# Tuning a nanobody against an Lcl C-terminal domain protein

A tryptophan, flanked by a lysine and a leucine in a loop, is the landmark of this site on an Lcl C-terminal domain-containing protein from Nitrospinota. The surrounding helices and loops mix charged and hydrophobic side chains.

Target sequence: MEADLLWSKNDSRQELAKWLNWDEAKAYAKACNEQKYLGYSDWRLPAKSELRNLFKNSDAYRELFLNEPKKIKQVVSNYKGGGESSFWTCETRFDSYAWKSYFPSGKELCVDPQVSTTGTSIRLVRDL

Starting nanobody: EVQLVESGGGLVQTGDSLRLSCAASGSPISLLSVAWFRQAPGKQRELVARVAFPFPPEYADFAKVRFTISRDTAKQTVYLQMSSLRPEDTAVYYCAVIRSGGEYWGQGTQVTVSS

Folding the sequences together gives this model.
């Protein structure tokens, strides 16, 4: 875990049972700040490097991800079982594409920020 | 921890409207994904509609035209407005909050639509 960072306990899929595109992830972070999610109002999207550091302990992070009830996955999410999940970052390329990072592989791709992508969510972070 | 209580079910005629209510306590509904499910006799429980702030509601195909989910955060209540009811809408309707830390379900409210 990076010194001086605090990560939210749950990601957005764990909280909402919903996958997000990048624009929706930014809207979610804004809403969390307005509502003082977990008592804080300074949440942000993580950088690629911050996710890489978080994923270094992939077994621990995998256990958190798999704590989802299977019934919720089948009813309210279009998630494909057995594949990787991906997470939005705050970073863009050419001001047109948004970077996301895959768990557990660490693969990074940039994609259209408005395309709805099954399996993509956000785990919020704050400095301190 | 969230507690949910449904109300508003009953016996109605084909073509009638009915509004179901789901009163929530424990956590602000403005940060939750709240859904209505239904279960007809002999069938599996199925999603009707759900809402997660700040996003638009999602509906099952059968509900898209005739049903509307909404919420009143001041009253901590989620509603399902059902219009043009049909006998096939007969079911127990459940309110649920679904997240990885737990599923929270109400006891259900019966809706019966007669011919």
């Amino acid at each position: 875990m990076e010194a001086d960072l605090l990560w939210s306990k749950n990601d957005s899929r764990q909280e909402l049972a919903k996958w997000l595109n990048w624009d929706e992830a930014k809207a979610y972070a804004k809403a969390c700040n307005e509502q003082k999610y977990l008592g804080y109002s300074d949440w942000r999207l993580p950088a690629k490097s911050e996710l890489r550091n978080l994923f270094k302990n992939s077994d621990a992070y995998r256990e958190l991800f798999l704590n989802e009830p299977k019934k919720i996955k089948q009813v309210v999410s279009n998630y494909k079982g057995g594949g990787e999940s991906s997470f939005w970052t705050c970073e863009t390329r050419f001001d047109s594409y948004a970077w996301k990072s895959y768990f557990p592989s660490g693969k990074e791709l940039c994609v259209d920020p408005q395309v709805s992508t099954t399996g993509t969510s956000i785990r919020l972070v704050r400095d301190l | 921890e969230v507690q949910l209580v449904e109300s508003g079910g009953g016996l109605v005629q084909t073509g009638d409207s009915l509004r179901l209510s789901c009163a929530a306590s424990g956590s602000p509904i403005s940060l939750l994904s709240v859904a209505w499910f239904r279960q007809a006799p002999g069938k599996q429980r199925e999603l009707v509609a759900r809402v997660a702030f700040p996003f638009p509601p999602e509906y099952a195909d059968f509900a898209k035209v005739r049903f509307t989910i909404s919420r009143d955060t001041a009253k901590q209540t989620v509603y399902l407005q059902m219009s043009s009811l049909r006998p096939e809408d007969t079911a127990v309707y459940y309110c649920a909050v679904i997240r990885s830390g737990g599923e929270y379900w109400g006891q259900g409210t019966q809706v019966t639509v007669s011919s």

Every structure here is predicted, and every binding outcome is computed from those structures rather than measured. Numbering runs sequentially along each chain, not by an antibody scheme. Each round changes the best design so far, called the reference.

## Round 1: R99K and S100G

After R99K and S100G in CDR3, the predicted affinity is much higher. The starting nanobody has no reliable placement on the target. Now K99 lies against target E15 and forms a salt bridge with it, while the G100 backbone hydrogen-bonds to target N10 and the backbone of Q14.

Glycine may let the loop approach closely enough for backbone pairing, but neither change is tested alone. Both carry forward.

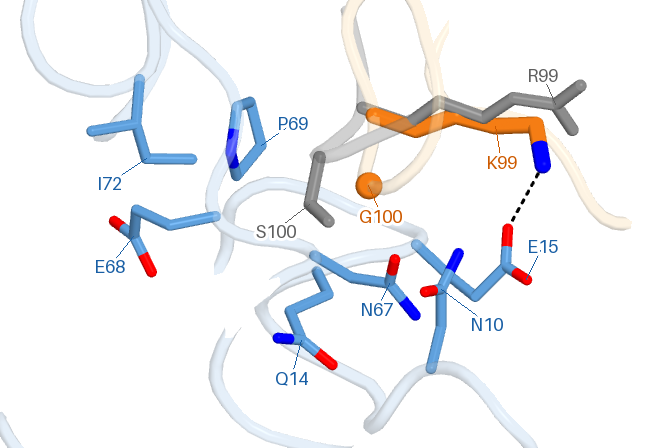
R99K and S100G near target N10, Q14 and E15, with old side chains gray, new ones orange and target residues blue. Throughout, dashed lines are the polar contacts of just the one model drawn; only those that persist from model to model count as bonds in the text.

## Round 2: P54V and G102R

The sequence containing P54V in CDR2 and G102R in CDR3 is predicted to bind far more loosely. In the reference, P54 only grazes target A27, and G102 has no consistent partner. The variant cannot be placed with confidence. Such sparse contacts do not explain the loss or show which change causes it, and the pair is dropped.

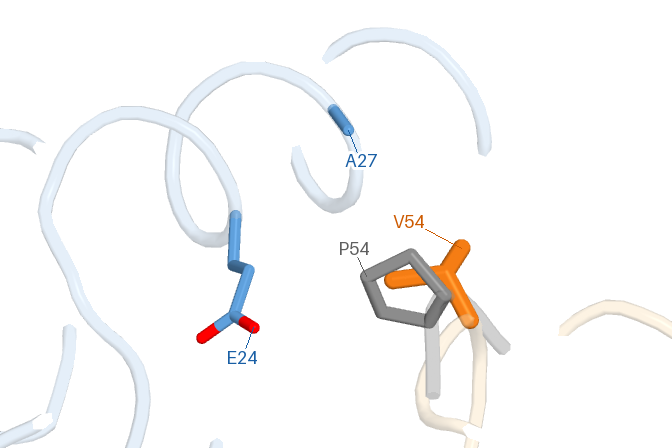
P54V overlaid on the reference pose, beside target E24 and A27.

## Round 3: R50S

R50S in CDR2 is a predicted step back from the reference. R50 hydrogen-bonds to the target backbone at L16, A17 and V75 and rests against V75, despite the nearby positive charge of target K18.

Serine, presumably too short to reach, makes no lasting contact. The pose shifts, K99 loses target E15, and G100 loses its bond to target Q14. R50 stays.

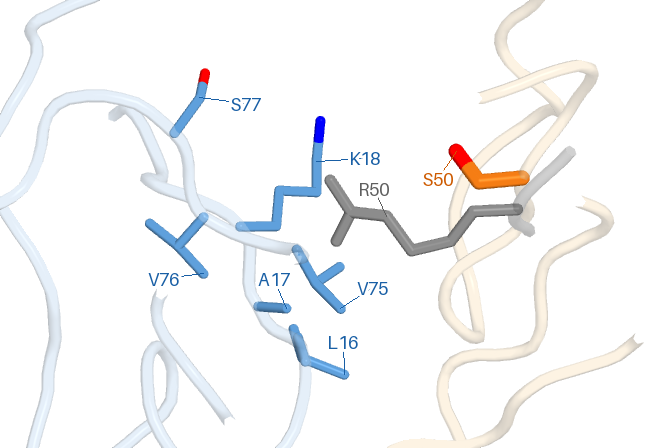
R50S with target L16, A17, K18 and V75.

## Round 4: L32I and I98V

With L32I in CDR1 and I98V in CDR3, the modelled interaction suffers. L32 brushes target L16, and I32 brushes both E15 and L16. V98 keeps the packing of I98 against target P69, K71 and V75 and adds I72. Nothing in these contacts accounts for the decline, and the reference stands.

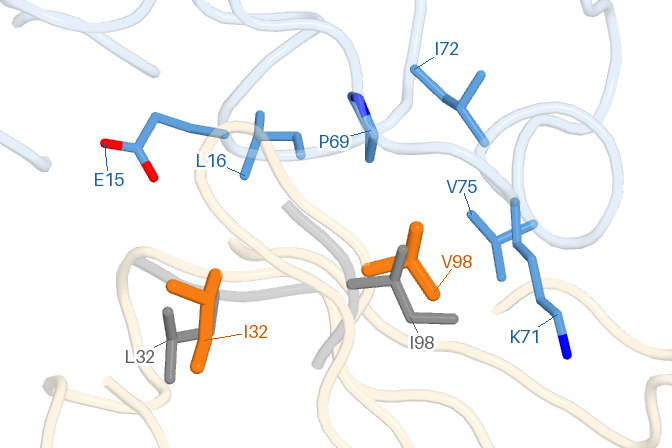
L32I and I98V with target E15, L16, P69, K71, I72 and V75.

## Round 5: F55I

The F55I variant's predicted affinity decreases. In CDR2, F55 sits against target K18, L20 and E24, whereas isoleucine reaches only K18 and L20. Lysine and glutamate have hydrocarbon stems that offer packing surface, and a flat ring probably covers this patch better than a branched chain does. F55 is kept.

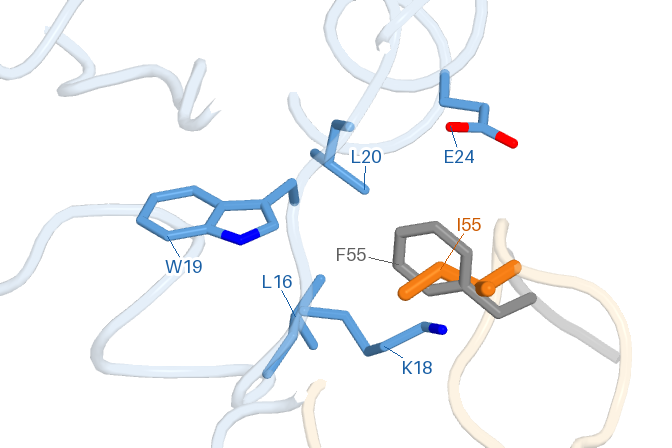
F55I against target K18, W19, L20 and E24.

## Round 6: E58Q and G100H

The variant with E58Q in CDR2 and G100H in CDR3 is expected to bind much worse. In the reference, E58 forms a salt bridge with target K18, and the G100 backbone bonds to target N10 and Q14. The variant finds no dependable pose.

Glutamine removes the charge, and histidine may crowd a close backbone approach. Either could be responsible, and neither is retained.

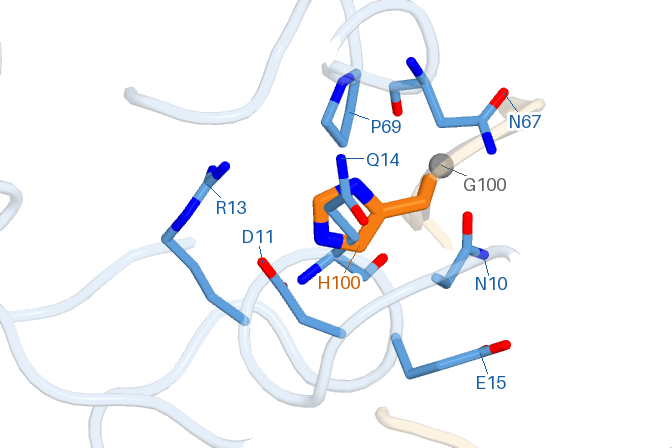
G100H superimposed on the reference pose, near target N10, Q14 and E15.

## Round 7: E58V and G101N

After E58V in CDR2 and G101N in CDR3, the computed affinity is lower. The nanobody docks differently: position 58 trades its salt bridge with target K18 for a glancing contact with Q114, and position 101 skims target L109 instead of N67. Losing the charge pair may help dislodge the binder, though replacing a flexible glycine could matter too. The reference is unchanged.

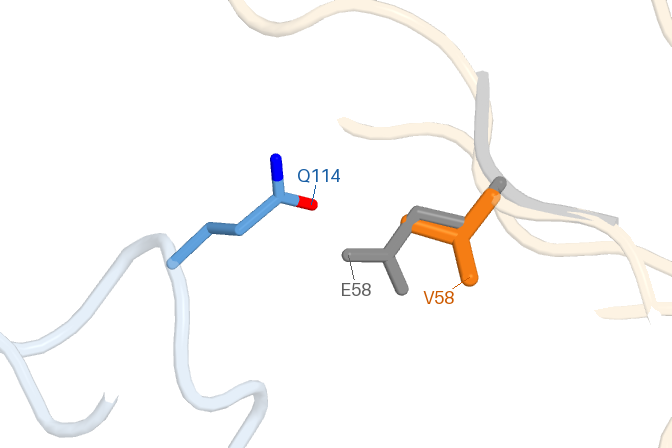
E58V near target Q114, with the reference binder laid onto the new pose.

## Round 8: E58T and E103D

The sequence containing E58T in CDR2 and E103D in CDR3 binds far more loosely in the prediction. In the reference, E58 pairs with target K18, while E103 holds target K71 through packing, a salt bridge and a hydrogen bond to its backbone.

Neither replacement keeps a stable contact. As the pose moves, framework F37 leaves target V75 and G100 loses its bond to target N10. Aspartate preserves the charge but is a methylene shorter, so reach may matter, although its effect is not separated from that of E58T. Both glutamates stay.

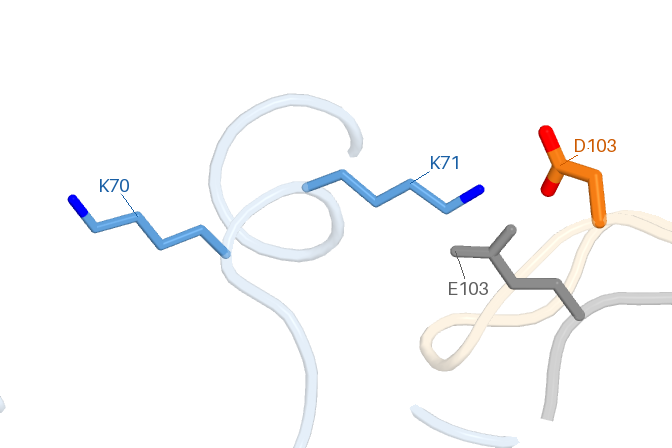
E103D beside target K70 and K71.

## Round 9: F55Y

F55Y in CDR2 is a large predicted regression from the reference. Phenylalanine's packing against target K18, L20 and E24 gives way to a complex with no trustworthy arrangement. Tyrosine adds only a hydroxyl, which may lack room or a hydrogen-bond partner here. The change is discarded.

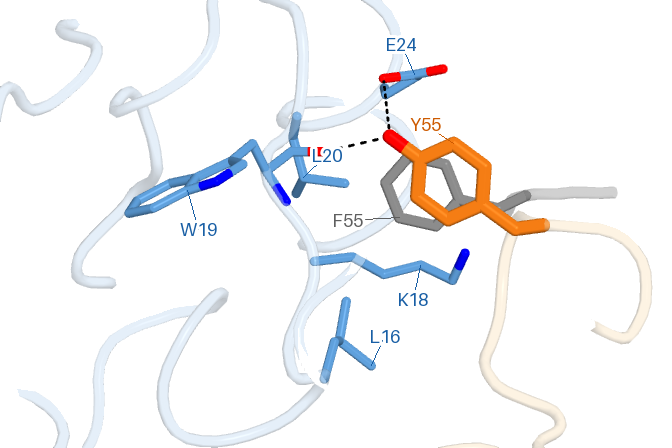
F55Y with target K18, W19, L20 and E24.

## Round 10: F55W

The modelled interaction between the target and the F55W variant suffers badly. Again, no convincing pose replaces the one in which F55 meets target K18, L20 and E24. The indole may be too bulky, which suggests that aromatic character alone is not enough. The reference keeps phenylalanine.

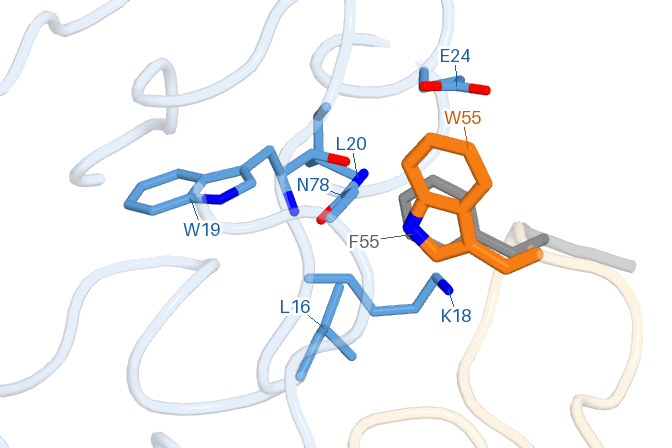
F55W with target K18, L20, E24 and N78.

## Round 11: R50A

The R50A variant's predicted affinity falls sharply. Alanine still touches target V75 but cannot supply arginine's hydrogen bonds to the backbone of L16, A17 and V75. In the shifted pose, E103 gains a bond to the backbone of target I72, but K99 and G100 lose target E15 and Q14, respectively.

Serine causes the same CDR3 losses, so R50 probably helps orient the whole nanobody. It remains in place.

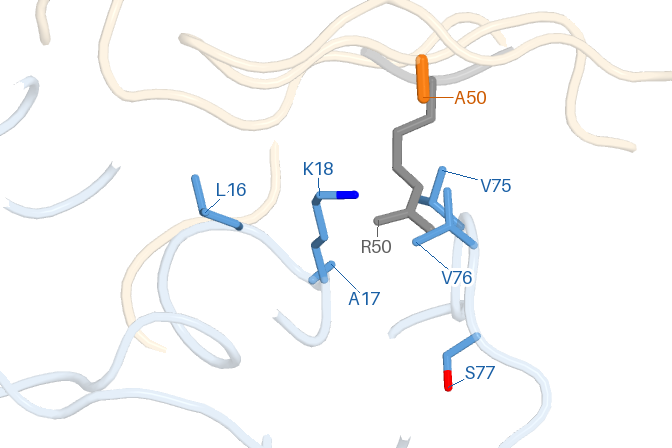
R50A with target L16, A17, K18 and V75.

## Round 12: S30L and I98V

The variant with S30L in CDR1 and I98V in CDR3 is expected to bind better. S30 hydrogen-bonds to target Q35, and leucine packs against that residue instead. Position 98 goes from contacting target P69, K71 and V75 to K71 alone.

Since I98V also appears in the unfavorable pair of round 4, leucine's larger nonpolar surface is a tempting explanation, but neither change is isolated. Both enter the new reference.

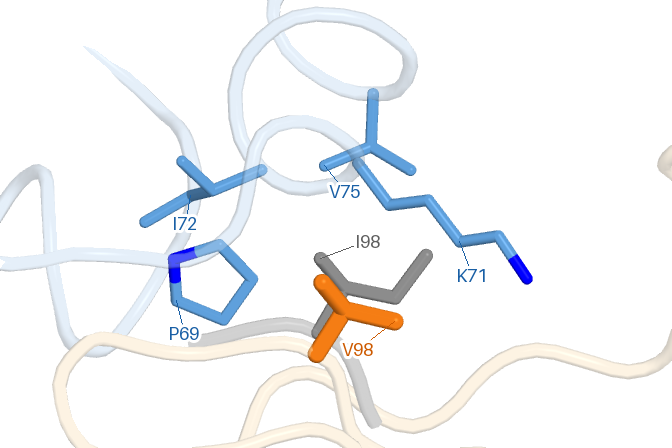
I98V among target P69, K71, I72 and V75.

## Round 13: A52P

After A52P in CDR2, the predicted affinity is much lower. Alanine lightly touches target L16, whereas proline presses against K18, and the binder shifts. Binder P54, F55 and E103 gain packing with target A31, L16 and I72, respectively. In CDR1, however, P28 loses target Q35, and L31 loses target A31 and C32.

Proline's constrained backbone may reshape CDR2 at the expense of CDR1. A52 stays.

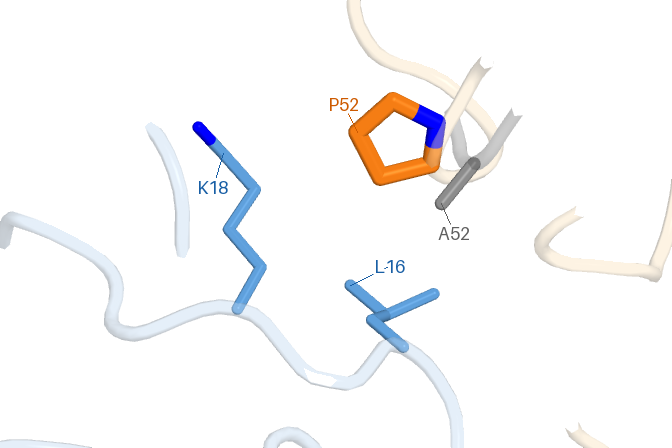
A52P beside target L16 and K18.

## Round 14: F53L and F55L

The sequence containing F53L and F55L in CDR2 is modelled as binding much more loosely. F53 covers target A27 and A31, but L53 keeps only A31. L55 retains target K18, L20 and E24.

The pose slides, bringing binder L30 and L32 onto target Y37 and P54 onto target Y28, while P28 and L31 lose the same contacts as in round 13. The rings may help seat the neighboring CDR1, though their separate roles are unresolved. Both are kept.

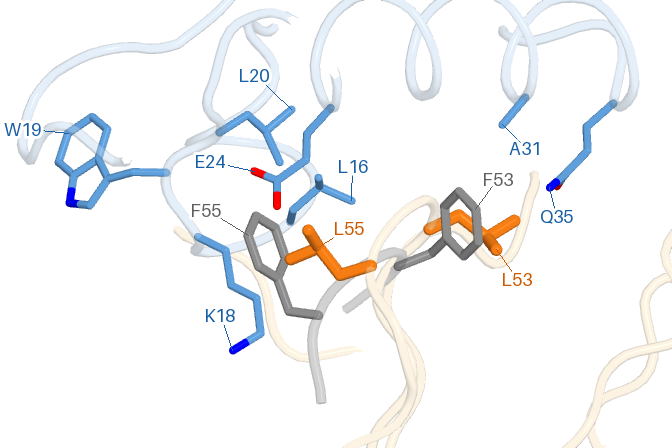
F53L and F55L with target K18, L20, E24 and A31.

## Round 15: P54V

P54V alone is a predicted improvement on the reference. At this stage P54 lies against target E24 and A27. Valine has no persistent target contact, but its neighbor F53 gains packing with target L16 and Y28, so removing proline may let CDR2 settle that ring more fully.

This casts suspicion on G102R in round 2, although the background sequence also differs. P54V carries forward.

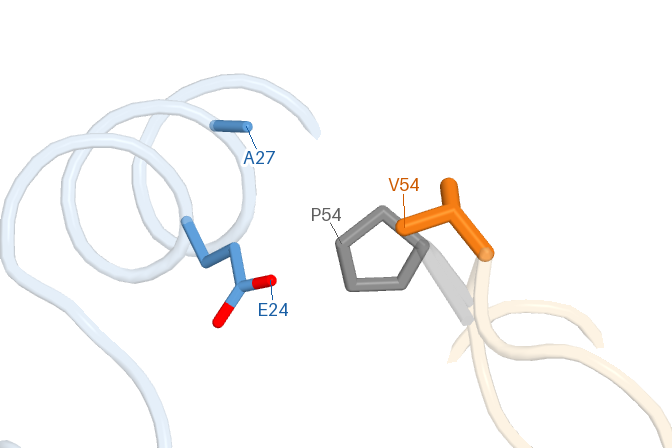
P54V near target E24 and A27.

## The resulting design

The best design combines S30L, P54V, I98V, R99K and S100G. It has a confidently modelled interface and is predicted to bind far better than the starting nanobody.

Final sequence: EVQLVESGGGLVQTGDSLRLSCAASGSPILLLSVAWFRQAPGKQRELVARVAFVFPPEYADFAKVRFTISRDTAKQTVYLQMSSLRPEDTAVYYCAVVKGGGEYWGQGTQVTVSS

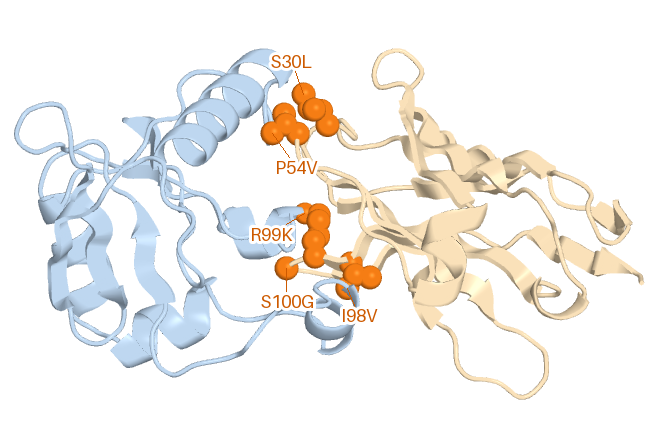
The whole final complex, with the target pale blue, the binder pale orange and side chains that differ from the start as orange spheres.

## What this target wants from a binder

The predictions favor long polar side chains at key anchor points. Binder R50 reaches the target backbone at L16, A17 and V75, while E58, K99 and E103 pair with target K18, E15 and K71, respectively. Glycine at 100 offers its backbone to target N10 and Q14. Of these positions, only 50 is tested alone.

Hydrophobic packing supplies the rest. Phenylalanine is preferred at 55, against target K18, L20 and E24, and F53 spans target L16, A27, Y28 and A31, with valine favored over proline at 54. Binder P28, L30 and L31 gather around target Q35. V98 meets target P69, K71, I72 and V75 in the final model, supported by framework F37 on V75 and W105 on K71.

The predictions argue against shortening R50, putting proline at 52, or replacing F55 with isoleucine, tyrosine or tryptophan. They also disfavor the paired changes that remove the charge at 58 or swap F53 and F55 for leucine. Judge each change across the whole interface, because a residue can lose its own contacts while the design's predicted binding improves.